# Side-chain chemistry at the interface of a minibinder and a metal-sensing repressor

A helical surface that mixes leucines and isoleucines with lysines and acidic residues poses a double problem: a binder must cover the hydrocarbon while leaving the neighbouring charges solvated or paired. The site studied here, on a metal-sensing transcriptional repressor from Bacillota, was of this kind. All structures and outcomes were computed, and none was checked by experiment.

Target sequence: MKKYDKKMKNRLKRATGQLTGILKMMESGEECIDVVTQLTAVRSSLDSLIGLIVAENLKELLLDKEVTDKEEKLEQAIKLIIKK

Starting 80-residue minibinder: SKTDELMRILDQAEAALKAGDNPESARKKLKVFAGLLPSEGLQEGMREFIDVAPKSAADLQLVINALRRILKERKAAEDQ

Folding the sequences together gives this model.
């Protein structure tokens, strides 16, 4: 299974920097609406990153010729991300 | 029920897959299942997976089988 590529890690690094900036906004007393707006943007970027990671994981599972129980493994991977 | 409706869509995807050489109808029906995911990013990731990774009828059948197992488990939980 291919691990995490540079693009995925760079997206997470960008989100980390954004969170650091949001903490500074809170510490300097920025308005609630401004802090919430920035948090919402970070959450959206993390949702996109999670989607990318999951898509690549499912793809690699399906294409791995050595996996003999793909149906069950696909089931387990998809179940982890489904709404309860 | 919603689970029953999803089971019927899955049966339709499987029937479409068995009927044709180019199973685009099956892909379209399978993408409905992205709606089970809790966020826009996850839903787009799932749709992209269905469009890109299953290259053959056998691949699409594996996805169908996995989704059917999930739905059967949900149905059992609903019946408790």
């Amino acid at each position: 299974m291919k691990k995490y590529d540079k693009k995925m890690k760079n997206r997470l690094k960008r989100a980390t920097g954004q969170l650091t900036g949001i903490l500074k906004m809170m510490e300097s007393g920025e308005e609630c609406i401004d802090v919430v707006t920035q948090l919402t943007a970070v959450r959206s970027s993390l949702d996109s990153l999670i989607g990318l990671i999951v898509a690549e994981n499912l793809k690699e599972l399906l294409l791995d010729k050595e996996v003999t129980d793909k149906e069950e493994k696909l089931e387990q991977a998809i179940k982890l991300i489904i709404k309860k | 029920s919603k689970t029953d409706e999803l089971m019927r869509i899955l049966d339709q995807a499987e029937a479409a897959l068995k009927a044709g050489d180019n199973p685009e109808s099956a892909r379209k029906k399978l993408k409905v299942f992205a709606g089970l995911l809790p966020s826009e990013g996850l839903q787009e990731g799932m749709r992209e997976f269905i469009d890109v990774a299953p290259k053959s009828a056998a691949d699409l059948q594996l996805v169908i089988n996995a989704l059917r197992r999930i739905l059967k488990e949900r149905k059992a939980a609903e019946d408790q």

The binder met the target mainly through its third and fourth helices. Each mutant was built from, and compared with, the best binder so far, termed the parent.

## 1. L62F

Binder Leu62, in helix 4, lay against target Lys70 and was changed to phenylalanine. The mutant greatly underperformed in silico. No reliable bound arrangement was predicted, possibly because the rigid ring did not fit the available space.

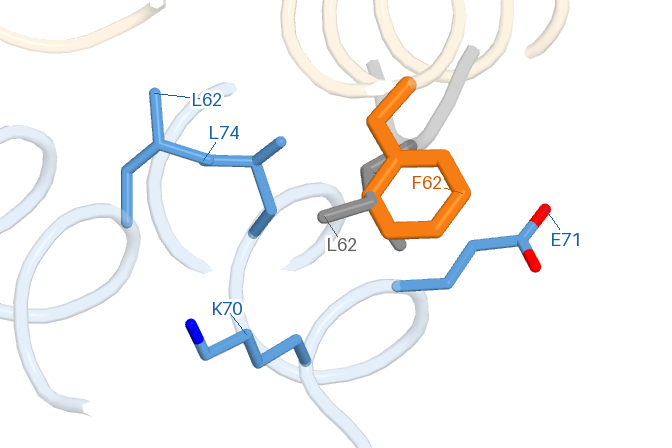
L62F beside target Leu62, Lys70, Glu71 and Leu74, with the old side chain gray, the new one orange and target residues blue. Each close-up shows one of several predicted models, with close polar atoms joined by dashes; the discussion ignores those that don't recur across predictions.

## 2. L42Y

Tyrosine replaced binder Leu42, a helix 3 residue touching target Ile50 and Ile81. The modelled interaction got stronger, and L42Y was carried forward. Tyr42 kept both contacts and reached target Asp47, suggesting that a ring with a polar tip suited this boundary between hydrocarbon and charge. Binder Phe33 and Met46 also gained contacts with target Ile82 and Ile81, respectively, while binder Leu37 lost Ile81 and binder Leu36 disengaged.

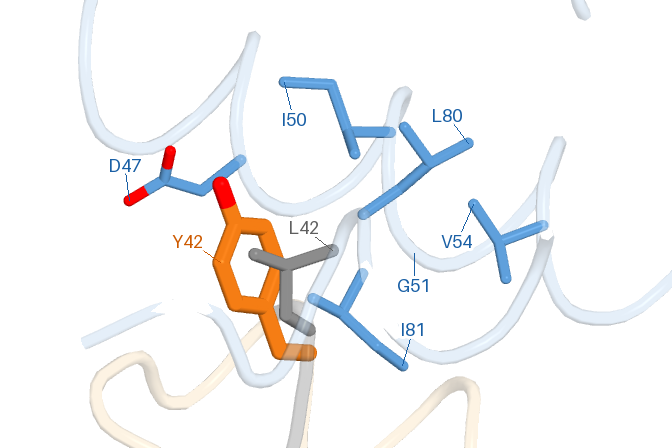
L42Y among target Asp47, Ile50 and Ile81.

## 3. N22S

Binder Asn22, a loop residue without persistent target contacts, became serine. The predicted effect was neutral, and the parent was kept. Serine likewise stayed clear of the target.

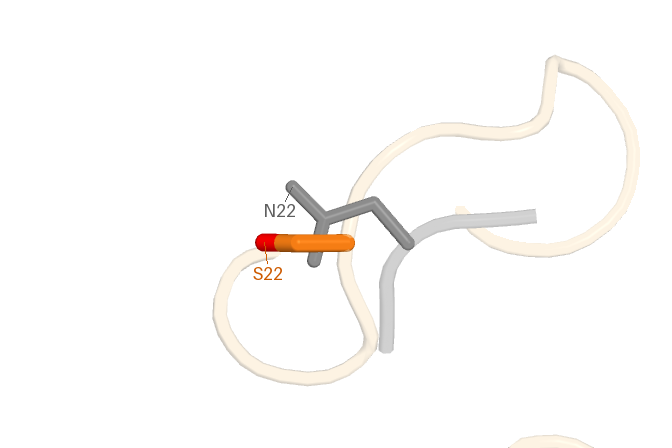
N22S, with no target residue near enough to draw.

## 4. L62I and E73I

Two helix 4 residues became isoleucine: Leu62, which touched target Lys70, and Glu73, which paired with target Lys79 but sat near the like-charged Glu75. By the score, the mutant was level with the parent and was not adopted. Ile62 added contact with target Glu71, whereas Ile73 only grazed the target. Losing an attraction and a repulsion together may have had little net effect.

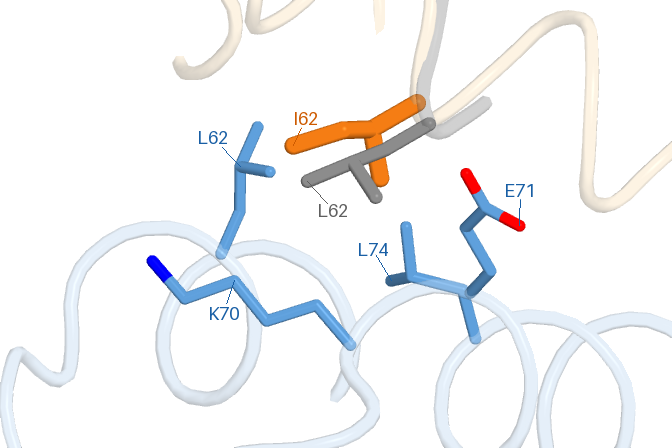
L62I beside target Lys70, Glu71 and Leu74.

## 5. L62M

Binder Leu62, still against target Lys70, was exchanged for methionine. The modelled interaction was essentially unchanged, so leucine stayed. Met62 preserved the contact, and binder Glu73 gained a salt bridge to target Lys83. The position apparently accepted several nonaromatic hydrophobic shapes.

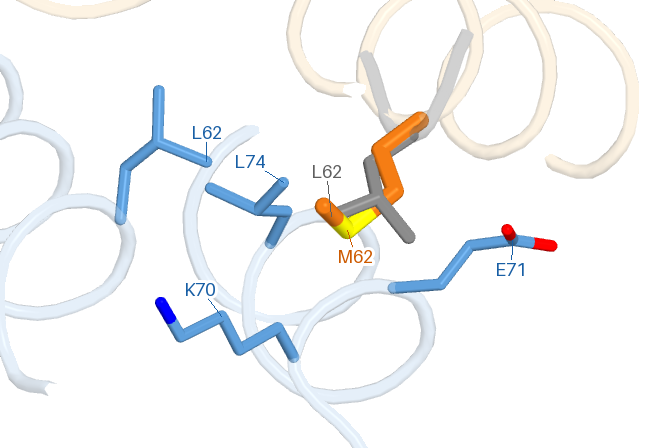
L62M near target Leu62, Lys70, Glu71 and Leu74.

## 6. K2E and L36Y

Binder Lys2 in helix 1 became glutamate, and Leu36 in helix 2 became tyrosine; neither had a lasting target contact in the parent. The pair outperformed the parent in silico, and both were retained. Neither new residue engaged the target, although binder Leu37 regained target Ile81. The benefit may have been indirect and could not be assigned to either mutation.

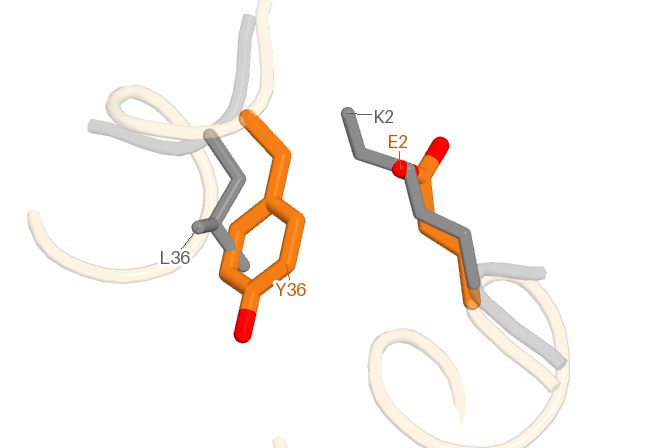
K2E and L36Y, with no target residue within drawing range.

## 7. D59E

Binder Asp59, in helix 4, brushed target Leu62 and was lengthened to glutamate. The predicted effect was negligible, and the parent stood. Glu59 remained just as peripheral, consistent with a conservative change at the interface edge.

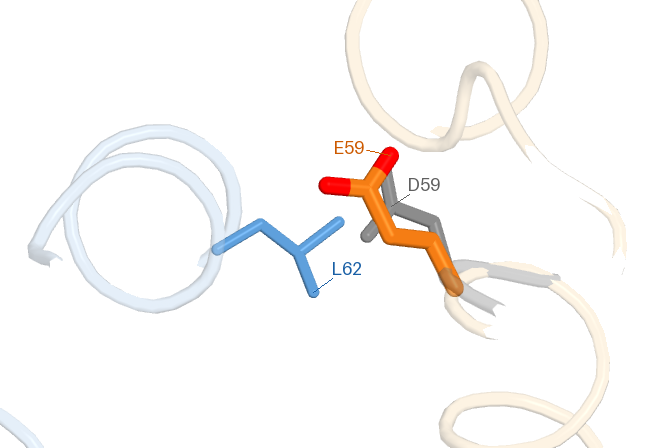
D59E next to target Leu62.

## 8. V52N and I70M

Asparagine replaced binder Val52, which rested on target Lys59 from helix 3. Methionine replaced binder Ile70, which covered target Glu75, Ile78, Lys79 and Ile82 from helix 4. This mutant was inferior by the score and was dropped. Asn52 made no stable contact, and Met70 kept only Lys79 and Ile82. Reduced packing was a plausible cause, but the two mutations were not separated.

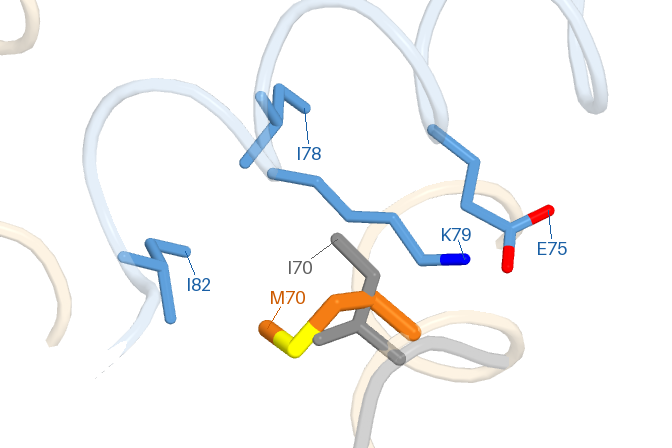
I70M facing target Glu75, Ile78, Lys79 and Ile82.

## 9. I70K

Binder Ile70, on that same target patch, was next changed to lysine. The mutant roughly matched the parent in silico and was not kept. Like methionine, lysine held only target Lys79 and Ile82, while binder Arg74 gained target Lys84. The contacts lost at position 70 therefore seemed insufficient to explain the previous result.

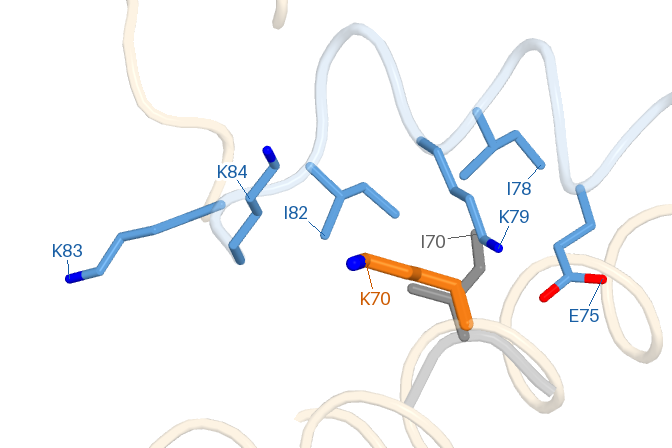
I70K with target Glu75, Ile78, Lys79, Ile82, Lys83 and Lys84.

## 10. L37G and F49W

Binder Leu37, a loop residue on target Ile81 and Ile82, became glycine. Binder Phe49, set against target Ala55, Leu58, Lys59 and Leu62 from helix 3, became tryptophan. The modelled interaction got much weaker, and both were discarded. Gly37 scarcely reached the target, whereas Trp49 kept its partners and added target Leu74. Lost hydrophobic cover, a looser loop or crowding by the larger ring could each have contributed.

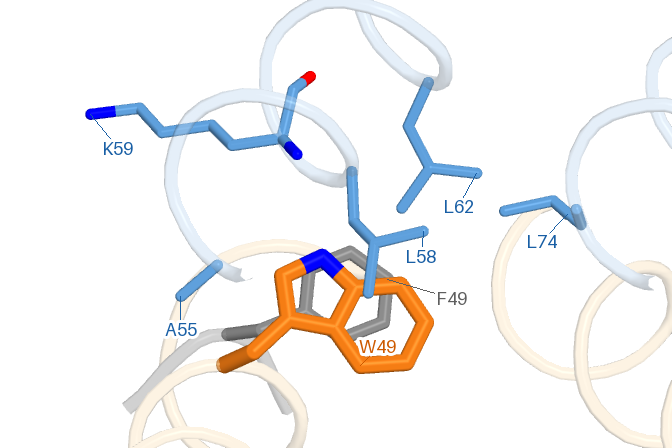
F49W among target Ala55, Leu58, Lys59, Leu62 and Leu74.

## 11. F49Q

Glutamine was substituted for binder Phe49 on the patch around target Leu58 and Leu62. The predicted effect was strongly negative, so phenylalanine remained. The complex could no longer be modelled with confidence, probably because a polar amide was a poor replacement for a ring lying on leucines and a lysine's hydrocarbon stem.

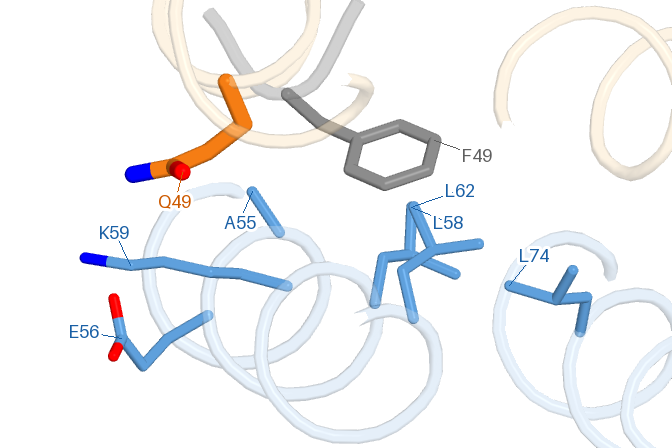
F49Q near target Ala55, Leu58, Lys59 and Leu62.

## 12. Y42R and D59E

Binder Tyr42, which touched target Asp47, Ile50 and Ile81, became arginine, and D59E was repeated near target Leu62. The combination was far inferior by the score and was rejected. Arg42 formed a salt bridge to Asp47 and hydrogen bonds to the target backbone at Ile81 and Lys83, but lost Ile50. Since D59E alone had been neutral, arginine was the likely cause, its polar bonds apparently failing to repay the lost ring packing.

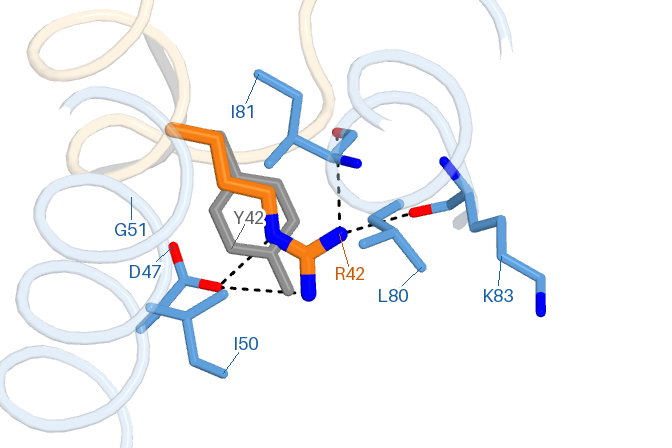
Y42R with target Asp47, Ile50, Ile81 and Lys83.

## 13. E48M

Methionine replaced binder Glu48 in helix 3, which paired with target Lys59 but lay near target Glu56. No appreciable change in the modelled interaction followed, and the parent was retained. Met48 only skimmed target Leu52 and Ala55. Removing the charge may have sacrificed about as much attraction as it relieved repulsion.

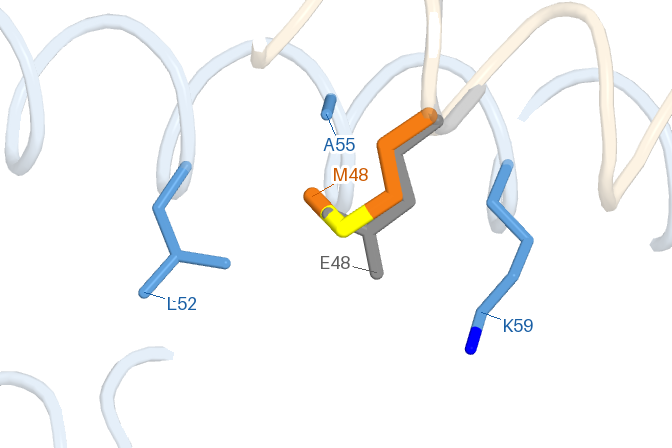
E48M beside target Leu52, Ala55 and Lys59.

## 14. Y42L and R69K

Binder Tyr42, on target Asp47, Ile50 and Ile81, reverted to leucine. In helix 4, Arg69, which touched target Glu71 and paired with Glu75, became lysine. The mutant underperformed by a wide margin in silico and was set aside. Leu42 lost Asp47, and Lys69 lost Glu71 while keeping the salt bridge. The earlier L42Y result suggested that the reversion contributed, but the share due to R69K was unknown.

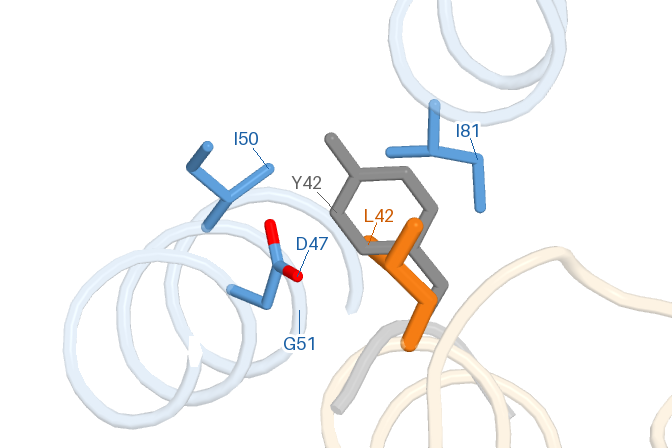
Y42L near target Asp47, Ile50, Gly51 and Ile81.

## 15. G45H

Binder Gly45, in helix 3, made marginal contact with target Gly51 and Ala55 and was changed to histidine. The predicted effect was positive, and this mutant became the parent. His45 lay against target Ser48, Gly51 and Leu52, hydrogen bonding to both the side chain and backbone of Ser48. The imidazole probably filled vacant space while finding polar partners there.

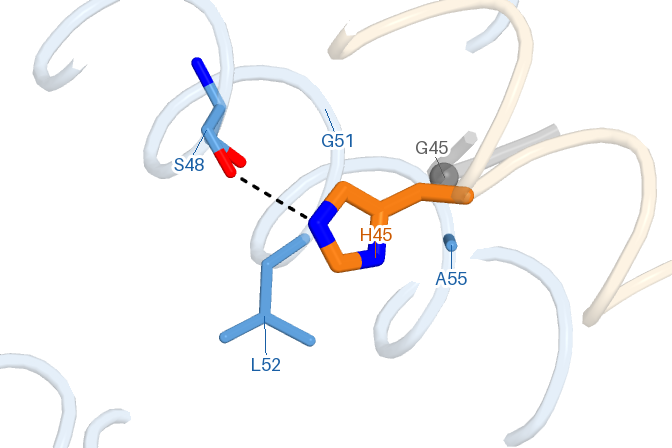
G45H opposite target Ser48, Gly51, Leu52 and Ala55.

## 16. F33L and Y42H

Leucine replaced binder Phe33, which touched target Ile82 from helix 2, and histidine replaced binder Tyr42 on target Asp47, Ile50 and Ile81. The modelled interaction became far weaker, and neither was kept. Leu33 lost its target contact; His42 hydrogen bonded to the Asp47 backbone but gave up Ile50. Either shortened side chain could have cost hydrophobic packing.

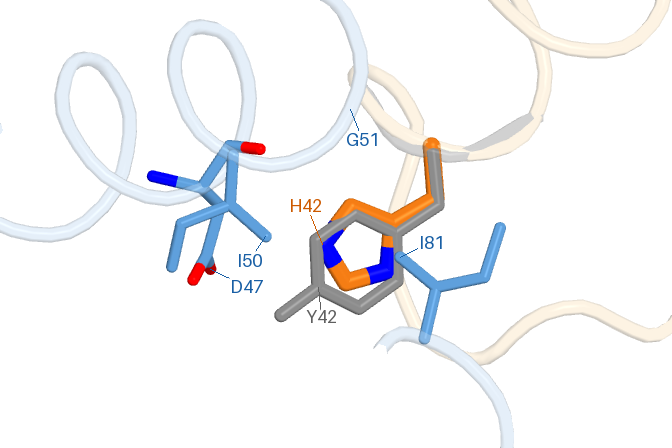
Y42H among target Asp47, Ile50, Gly51 and Ile81.

## 17. G41F

Binder Gly41 in helix 3, only just touching target Asp47, Ser48 and Gly51, became phenylalanine. The mutant underperformed in silico, and glycine stayed. Phe41 contacted target Ser44, Asp47 and Ser48, but binder Ser39 lost its hydrogen bond to Asp47, and binder His45 lost its bond to the Ser48 side chain. The ring seemed to disrupt an existing polar network.

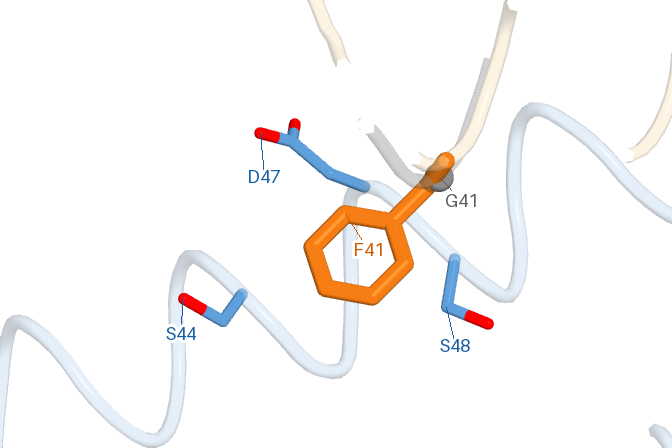
G41F against target Ser44, Asp47 and Ser48.

## The resulting design

The best design carried K2E, L36Y, L42Y and G45H. It was far superior to the start by the score, and its interface was predicted with confidence.

Final sequence: SETDELMRILDQAEAALKAGDNPESARKKLKVFAGYLPSEGYQEHMREFIDVAPKSAADLQLVINALRRILKERKAAEDQ

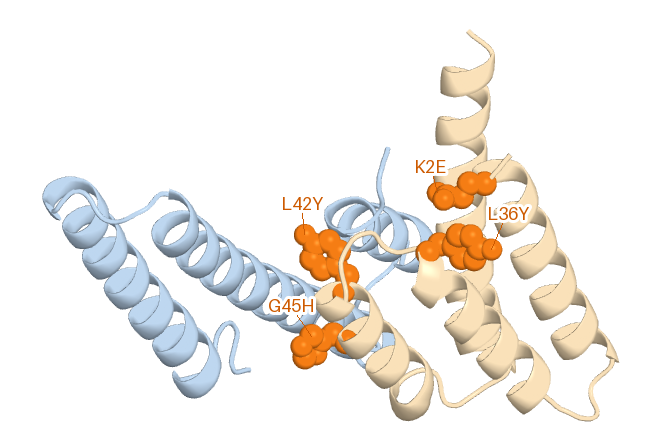
The final complex, with the target pale blue, the binder pale orange and side chains differing from the start as orange spheres.

## What the target asked of a binder

The predictions favored a hydrophobic centre, with binder Phe49 on target Leu58, Lys59 and Leu62, and binder Phe33, Leu37, Met46 and Leu67 together covering target Ile78, Ile81 and Ile82. Beside it, they favored rings with polar groups: tyrosine at binder position 42, spanning target Asp47, Ile50 and Ile81, and histidine at 45, bonded to target Ser48. Binder Arg69 paired with target Glu71 and Glu75, although its contribution was never isolated. K2E and L36Y were favored as a pair, for reasons the contacts left unclear.

Binder positions 22, 48, 59 and 70 tolerated the single mutations tried, and position 62 accepted nonaromatic hydrophobic residues. The predictions disfavored phenylalanine at 41 or 62, glutamine at 49, and every mutant that replaced Tyr42. Overall, they favored side chains that added contacts while preserving the central packing and the hydrogen bonds around target Asp47 and Ser48.